The surface that this nanobody covered was mostly helical, with acidic side chains scattered around nonpolar and aromatic ones, and an N-terminal loop along one edge. It belonged to a plasmid stabilization protein from Azospirillaceae. Every structure and outcome here was a computer's prediction of the interface, with nothing measured at the bench.

The target sequence was: MNYSVAPLVLDDLDEIYAYVEDIEDENGADVVIDDLYNAFAKISSSPGMGHRRQDLTDHDVFFWTALKRYAVVYRKTSPIAIVRVIPWRRMEPVLLTAAGGFRI

The starting nanobody was: DVQLVESGGGVVQPGGSLRLSCVASGYTLKNDFFGWYRQAPGKEREKVAHIFPYLFARYADSAKGRFTISRDESKNTVYLQMNSLRPEDTAAYYCRARLLKNLIDYWGQGTLVTVSS

Structure prediction before any mutation:
Amino acid sequence: MNYSVAPLVLDDLDEIYAYVEDIEDENGADVVIDDLYNAFAKISSSPGMGHRRQDLTDHDVFFWTALKRYAVVYRKTSPIAIVRVIPWRRMEPVLLTAAGGFRI
Amino acid sequence: DVQLVESGGGVVQPGGSLRLSCVASGYTLKNDFFGWYRQAPGKEREKVAHIFPYLFARYADSAKGRFTISRDESKNTVYLQMNSLRPEDTAAYYCRARLLKNLIDYWGQGTLVTVSS
């Protein structure tokens, strides 16, 4: 595995799964989670694809949009560190106060 | 060829325990989706539990607190530990894998669990 996953990401994925399962069904939720893990692999192989959002946070993190609706927040460390996965619709700066909690 | 083979089913009294095994062959277990499903006679198949990488596991309400999904990569096996079994847990139990690389679903043939006095 060419990336690490911060503990908060597991909570993020659990919340996303529950939401999609409720709105669609368990197959839809399964597919979304599979696609998010696929996005983590893509970020790990091409970490320059993401961009900074200084309007949201001063932390040294990058943002990449997965599935047209999720912000994958990561640090360019060795290995790449996935620190949050947040729907853009629900994005706000307070959610990123823990983005630096996984430090090298 | 990828194959999933379940075992560990049987007849058990209410309150008893069983551990189901799902052995994969034709590929090595990694960061893939694994789930346990069941189908009672006359009912639709329902999810019991599933697990993703980093032990991200979820359970149906009927299974929470009683069942535990796990995996052992050294044995290429996924387990379902079932405790405090009830008659309504009687069903055929199926293992499912969806591989990250190709998103193809693989299903086992099933193992029967009967919970009765």

Residues were numbered sequentially along each chain, not by an antibody scheme. At the start, the binder's CDR2 lay across the target's Leu13, Tyr17, Ile33 and Tyr37, while Lys47 in its framework, Arg58 in CDR2 and Arg98 in CDR3 paired with target acids.

The first variant was Y54Q+R58Y. The binder's Tyr54 had rested on the target's Val5 and Tyr37, and its Arg58 had formed salt bridges with target Asp14 and Glu21 while lying against Tyr17. The modelled interaction got weaker. No reliable pose emerged, perhaps because a packing ring and a well-paired charge had gone together.

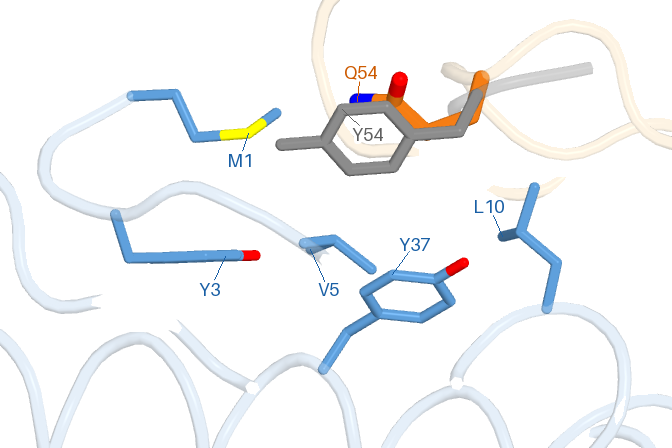
Y54Q, laid onto the earlier pose near target Val5 and Tyr37, with the old side chain gray, the new one orange and target residues blue. Dashes in these pictures mark polar contacts in a single prediction; some don't hold up in repeat predictions, and the text doesn't count them.

F52R+K101G changed the binder's Phe52, which sat against target Asp30, Ile33 and Tyr37, and its Lys101, which had no lasting contact in CDR3. Predicted strength stayed about level, and the starting design was kept. Arg52 formed salt bridges with target Asp30 and Asp34 but left Tyr37, and the binder's Leu55 took over packing from Phe56. Charge pairing may have offset lost aromatic contact.

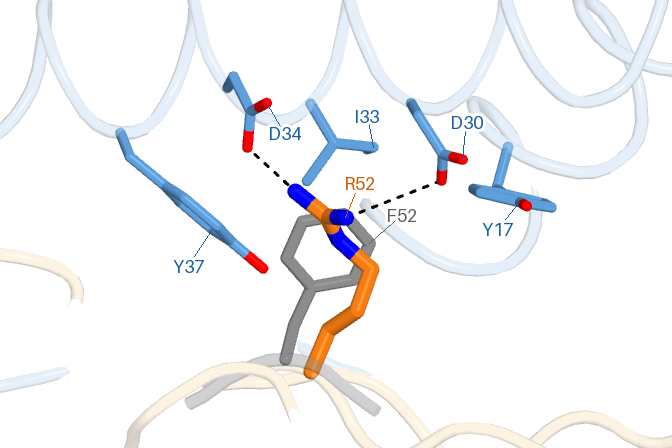
F52R, with target Asp30, Ile33, Asp34 and Tyr37.

F52R+Y54F replaced the same phenylalanine and removed the hydroxyl from the binder ring that touched target Val5 and Tyr37. Again the modelled interaction hardly moved, and neither substitution was retained. Arg52 made the same salt bridges, this time keeping target Tyr37, while Phe54 lay on target Met1, Tyr3 and Val5. Contacts seemed to have been traded without net gain.

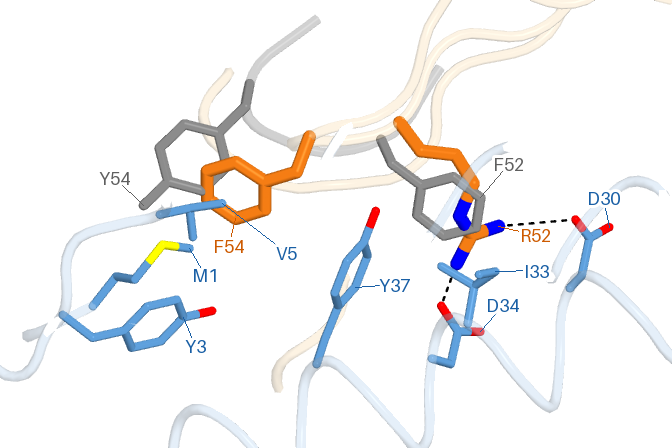
F52R+Y54F, with target Met1, Tyr3, Val5, Asp30 and Asp34.

F52Y+F56L added a hydroxyl to the binder ring over target Asp30, Ile33 and Tyr37, and shrank Phe56, which had covered target Leu13, Asp14 and Ile33. The modelled interaction got stronger, making this the best design so far. Tyr52 kept aromatic packing and hydrogen bonded to target Asp34 and the backbone of Asp30. Leu56 found no steady partner, but the binder's Leu100 now met target Tyr37 and Asn38. The hydroxyl was a plausible cause, though it was not tested alone.

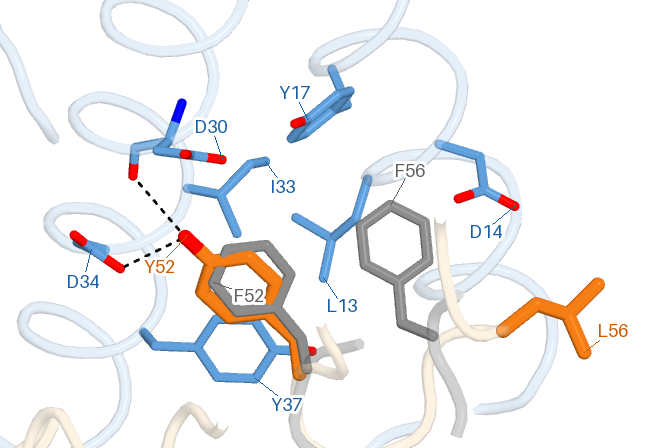
F52Y+F56L, with target Leu13, Asp30, Ile33, Asp34 and Tyr37.

R58S+L103E altered the binder arginine that paired with target Asp14 and Glu21, along with Leu103 in CDR3, which leaned on target Asp34 and Asn38. The predicted interaction became much weaker, and the pose was uncertain. Removing a positive charge and adding a negative one probably both suited this acidic surface poorly.

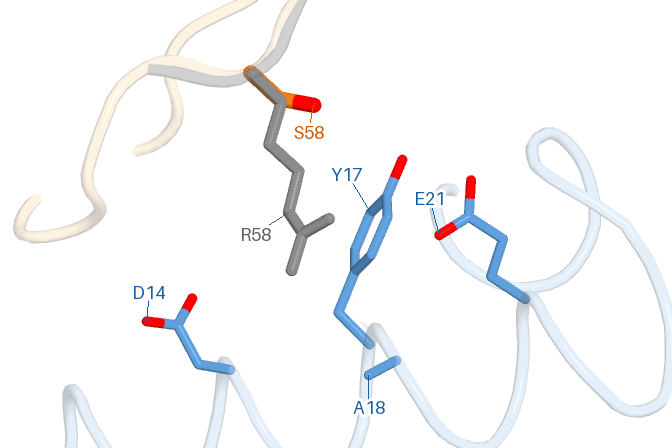
R58S, laid onto the earlier pose near target Asp14, Tyr17 and Glu21.

In Y54F+L103D, the binder's Tyr54 had been touching target Val5 and Leu10, and its Leu103 target Asp34 and Asn38. Modelled strength fell sharply. There was no dependable pose to inspect, but an aspartate placed beside the target's Asp34 could have been repelled.

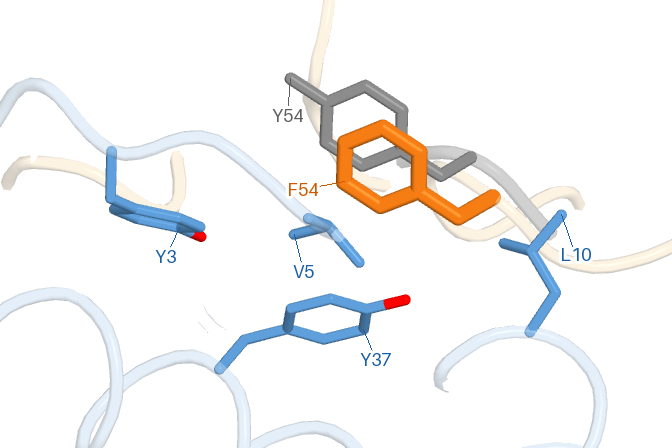
Y54F, with target Tyr3, Val5, Leu10 and Tyr37.

Next came H50I+L100Y. The binder's His50 had lain against target Tyr17, while its Leu100 packed against target Asp34 and Tyr37 and made a backbone hydrogen bond to Asn38. This pair weakened the modelled interaction and left the pose unresolved. Either losing the histidine ring or disturbing the leucine's fit might have been responsible.

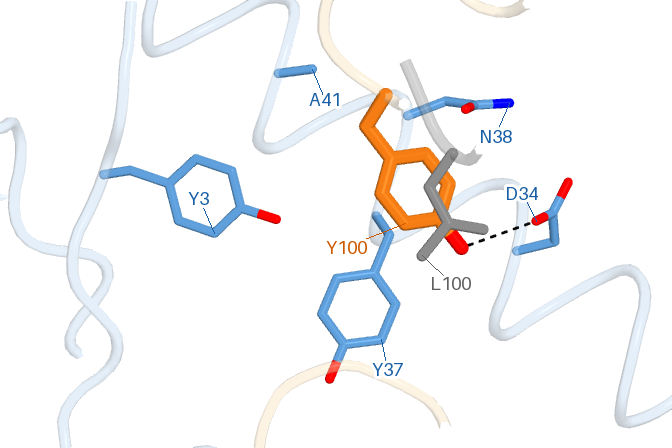
L100Y, with target Asp34, Tyr37 and Asn38.

L100Q+L103R made polar both CDR3 leucines that lay along the target's Asp34, Tyr37 and Asn38. The result was a weaker modelled interaction, without a trustworthy pose. A positive charge near target acids apparently could not make up for whatever packing was lost.

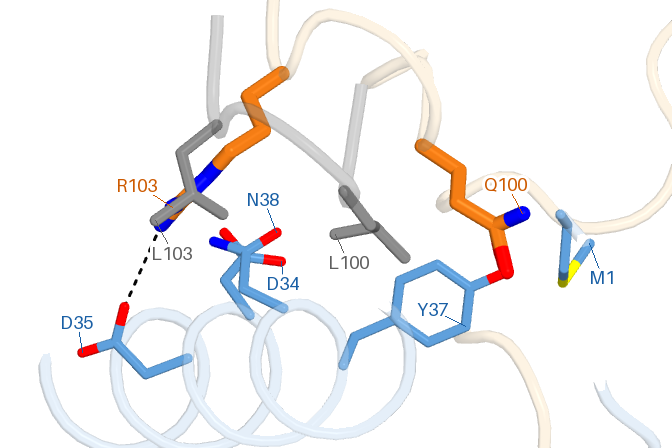
L100Q+L103R, with target Asp34, Asp35, Tyr37 and Asn38.

Y52F+L100S removed the binder hydroxyl that bonded to target Asp30 and Asp34, and shortened the leucine lying on target Tyr37. A large drop in modelled strength followed, with no settled pose. Both positions had gripped the same stretch of helix, which may have been loosened from two sides.

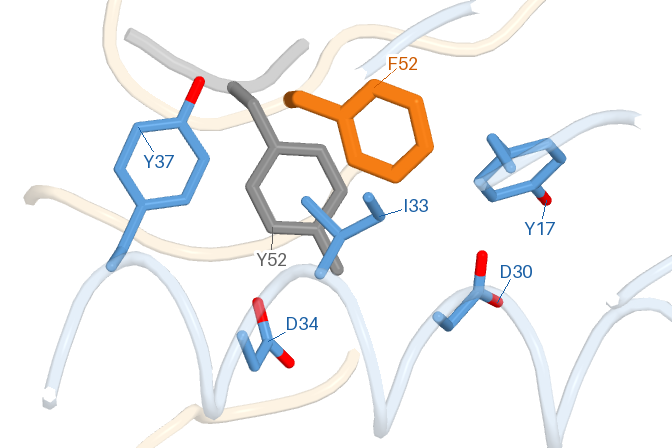
Y52F, with target Asp30, Ile33, Asp34 and Tyr37.

Y54F+L100M was chemically mild, altering the binder ring on target Val5 and Leu10 and the leucine on target Asp34 and Tyr37. The modelled interaction came out weaker, and the pose was unclear. Methionine is nonpolar too, so leucine's branched shape may have mattered, although the two substitutions were not separated.

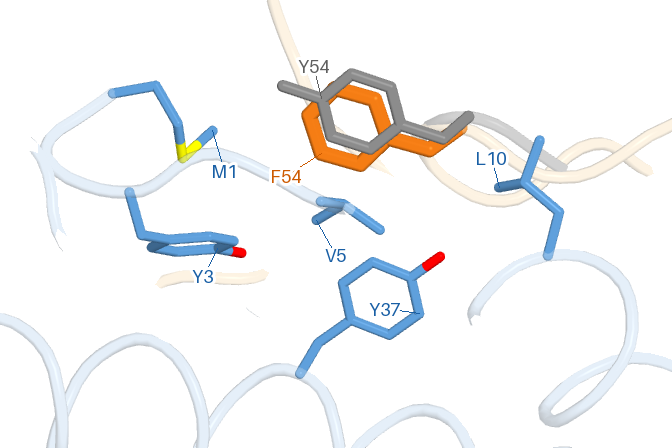
Y54F, with target Met1, Tyr3, Val5, Leu10 and Tyr37.

Y54F+L103H changed that same binder ring, together with the leucine against target Asp34 and Asn38. The modelled interaction got much stronger, and this became the best design so far. Phe54 settled on target Tyr3, Val5 and Tyr37, His103 hydrogen bonded to target Asp34 and Asp35, and the binder's Leu56 gained target Leu13 and Tyr37. This variant differed from Y54F+L103D only at position 103, so histidine was clearly preferred over aspartate, probably because it could donate hydrogen bonds to the acids.

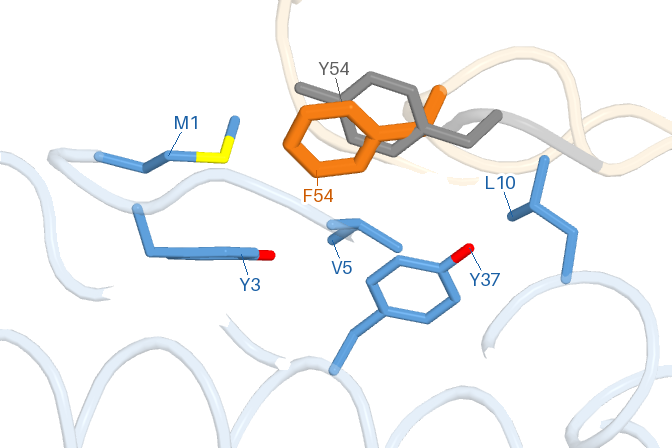
Y54F, with target Tyr3, Val5, Leu10 and Tyr37.

Y52R+L56F replaced the binder tyrosine bonded to target Asp30 and Asp34, and the leucine now touching target Leu10, Leu13 and Tyr37. Predicted binding weakened greatly. Arg52 formed its salt bridges but lost target Tyr37, Phe56 reached only target Asp14, and the binder's Leu100 lost its bond to target Asn38. Arginine had roughly matched phenylalanine earlier, but seemed a poor replacement for tyrosine's combined packing and hydrogen bonding.

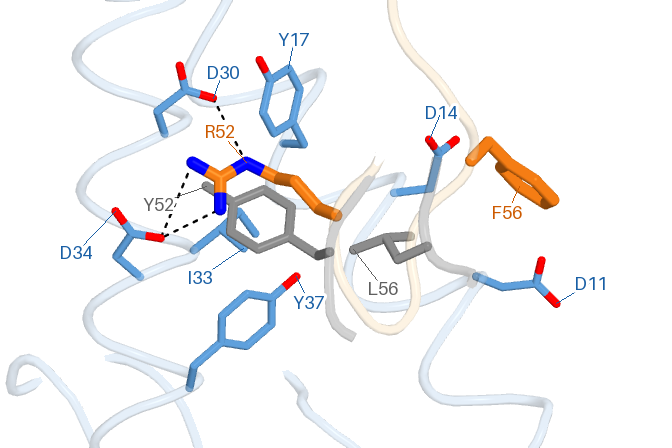
Y52R+L56F, with target Asp14, Asp30, Ile33, Asp34 and Tyr37.

F33N+L56M involved the binder's Phe33 in CDR1, which only grazed target Asp30, and its Leu56, on target Leu10, Leu13 and Tyr37. The modelled interaction was far weaker. Asn33 bonded to target Asp34, but the binder's Tyr52 lost its hold on that residue, and Met56 touched only target Leu13 and Asp14. The new hydrogen bond may have displaced a more useful one.

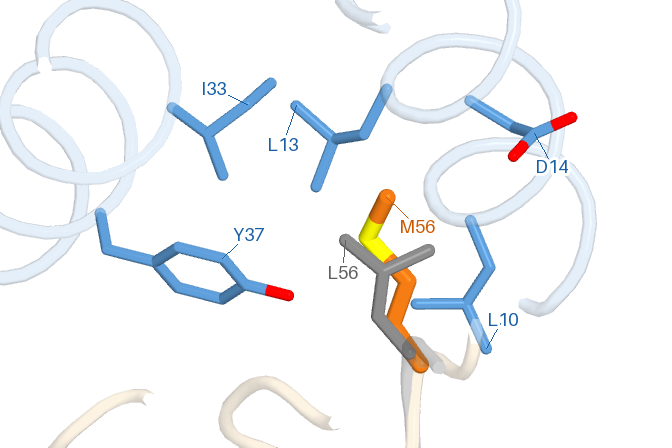
L56M, with target Leu10, Leu13, Asp14 and Tyr37.

H50P+F54S took away two binder rings, one against target Tyr17 and the other against target Tyr3, Val5 and Tyr37. Modelled strength dropped steeply, and no pose could be relied on. Serine offered little surface for packing, and proline may have distorted the strand leading into CDR2.

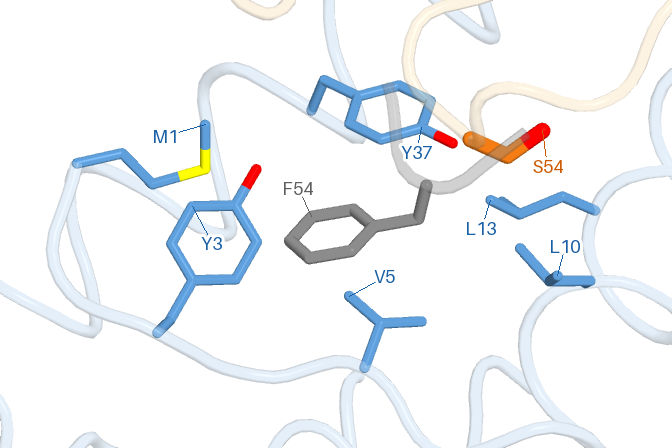
F54S, laid onto the earlier pose near target Tyr3, Val5 and Tyr37.

L55N+L56F changed neighboring CDR2 leucines, the first without a steady contact and the second on target Leu10, Leu13 and Tyr37. The modelled interaction strengthened greatly, giving a new best design so far. Phe56 covered target Leu13, Asp14 and Ile33, the binder's Phe54 added target Ser4, and Asn55 had no lasting partner. In every Arg52 variant, Leu55 had occupied that patch in place of Phe56, so asparagine may have removed a competitor or helped the loop turn.

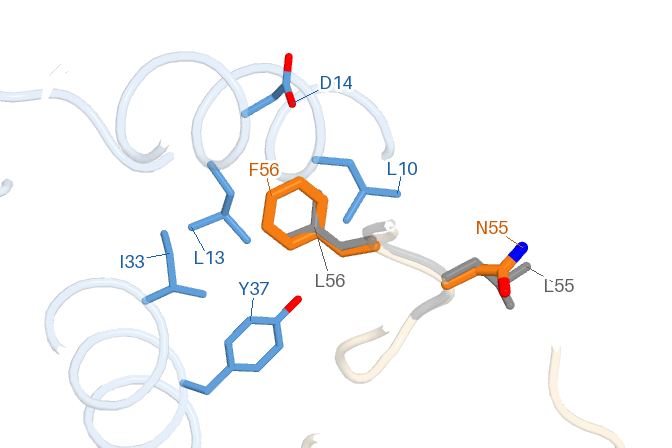
L55N+L56F, with target Leu10, Leu13, Asp14, Ile33 and Tyr37.

F56W+K101R enlarged the binder ring on target Leu13, Asp14 and Ile33, and swapped a lysine that just brushed target Asn38. The predicted interaction was essentially unchanged, so neither substitution was carried forward. Trp56 also reached target Leu10 and Tyr17, hydrogen bonding to Asp14 and the Leu10 backbone, while Arg101 stayed peripheral. The extra contacts did not explain the level result.

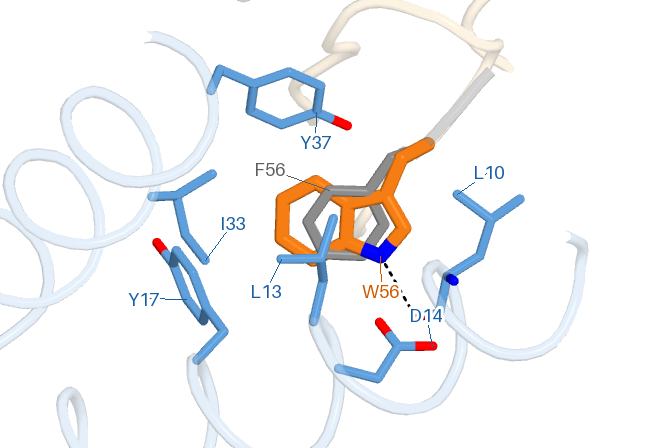
F56W, with target Leu10, Leu13, Asp14, Tyr17 and Ile33.

In P53I+F56M, the binder's Pro53 had packed against target Tyr37 and bonded to it through the backbone, and its Phe56 had covered target Leu13, Asp14 and Ile33. The modelled interaction got much weaker. Ile53 touched target Leu13, Ile33 and Tyr37 without that hydrogen bond, and Met56 shifted from target Ile33 toward Leu10. The binder's Tyr52 lost packing and its Lys47 lost a salt bridge, suggesting that the interface had slipped.

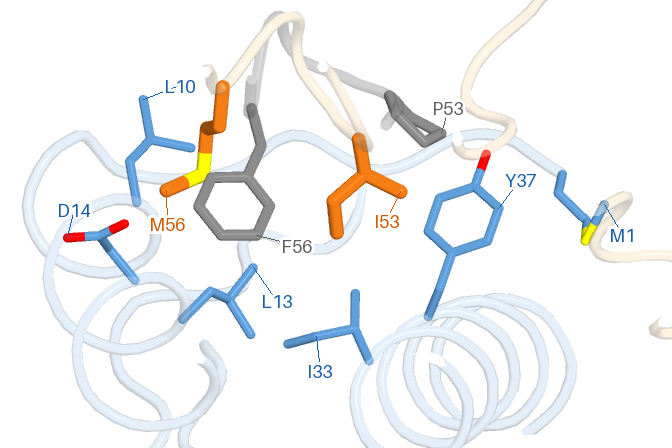
P53I+F56M, with target Leu10, Leu13, Asp14, Ile33 and Tyr37.

F54L+L100H replaced the binder ring on target Tyr3, Ser4 and Val5, and the leucine on target Asp34 and Tyr37. Computed strength declined markedly. Leu54 lost target Ser4, while His100 bonded to target Asn38 but gave up the leucine's packing. A new salt bridge from the binder's Lys47 to target Glu26 apparently did not repay the lost nonpolar contact.

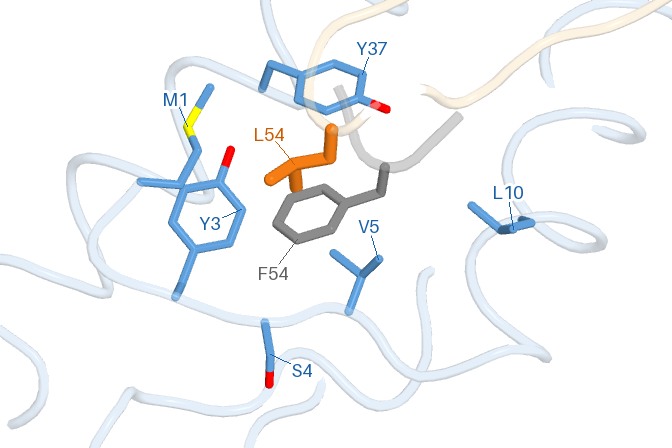
F54L, with target Tyr3, Ser4, Val5 and Tyr37.

P53G+F56M again changed the binder proline on target Tyr37 and the ring on target Leu13, Asp14 and Ile33. The modelled interaction ended up far weaker, with an undetermined pose. Glycine may have made the loop too flexible, though the methionine could equally have been at fault.

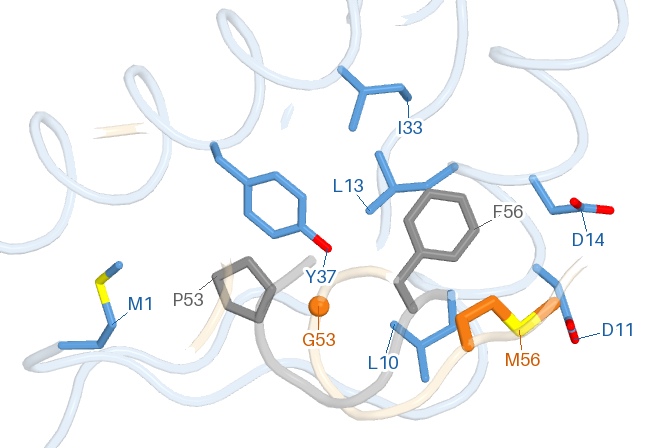
P53G+F56M, with target Leu13, Asp14, Ile33 and Tyr37.

The best design overall was the one produced by L55N+L56F, which differed from the start by F52Y+Y54F+L55N+L103H. Its modelled interaction was much stronger than the starting one, and its interface was predicted with confidence.

Its sequence was: DVQLVESGGGVVQPGGSLRLSCVASGYTLKNDFFGWYRQAPGKEREKVAHIYPFNFARYADSAKGRFTISRDESKNTVYLQMNSLRPEDTAAYYCRARLLKNHIDYWGQGTLVTVSS

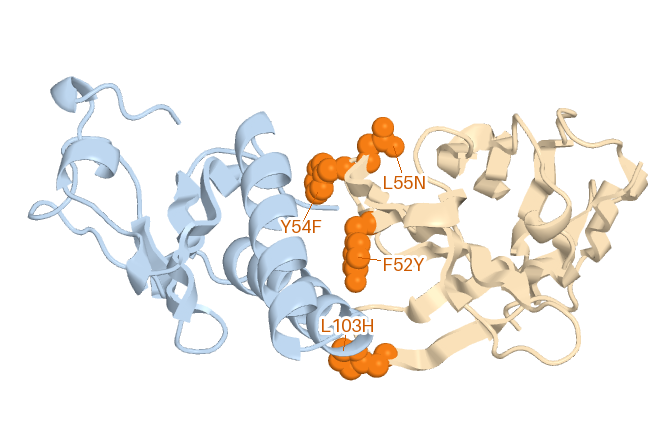
The whole final complex, with the target pale blue, the binder pale orange and the side chains that differ from the start as orange spheres.

For this target, the predictions favored an aromatic CDR2 flanked by partners for the target's acids. Binder position 52 did best with tyrosine, packing on target Ile33 and Tyr37 while bonding to Asp30 and Asp34. Position 54 suited phenylalanine against the target's N-terminal loop, and position 56 suited phenylalanine or tryptophan over target Leu13 and Ile33, alongside the binder's Asn55. The binder's Pro53 and Leu100 held target Tyr37, and its His50 lay on target Tyr17. Its Lys47, Arg58 and Arg98 supplied positive charge for target Asp30, Asp14, Glu21 and Asp34. Histidine was favored at binder position 103, though its hydrogen bonds were not a steady feature of the final model.

The predictions argued against acids at binder position 103, arginine in place of Tyr52, methionine at 56, non-aromatic residues at 54, and replacing His50, Pro53, Arg58 or Leu100. Because substitutions came in pairs, these warnings were inferences, but new polar contacts repeatedly failed to compensate when existing packing was lost.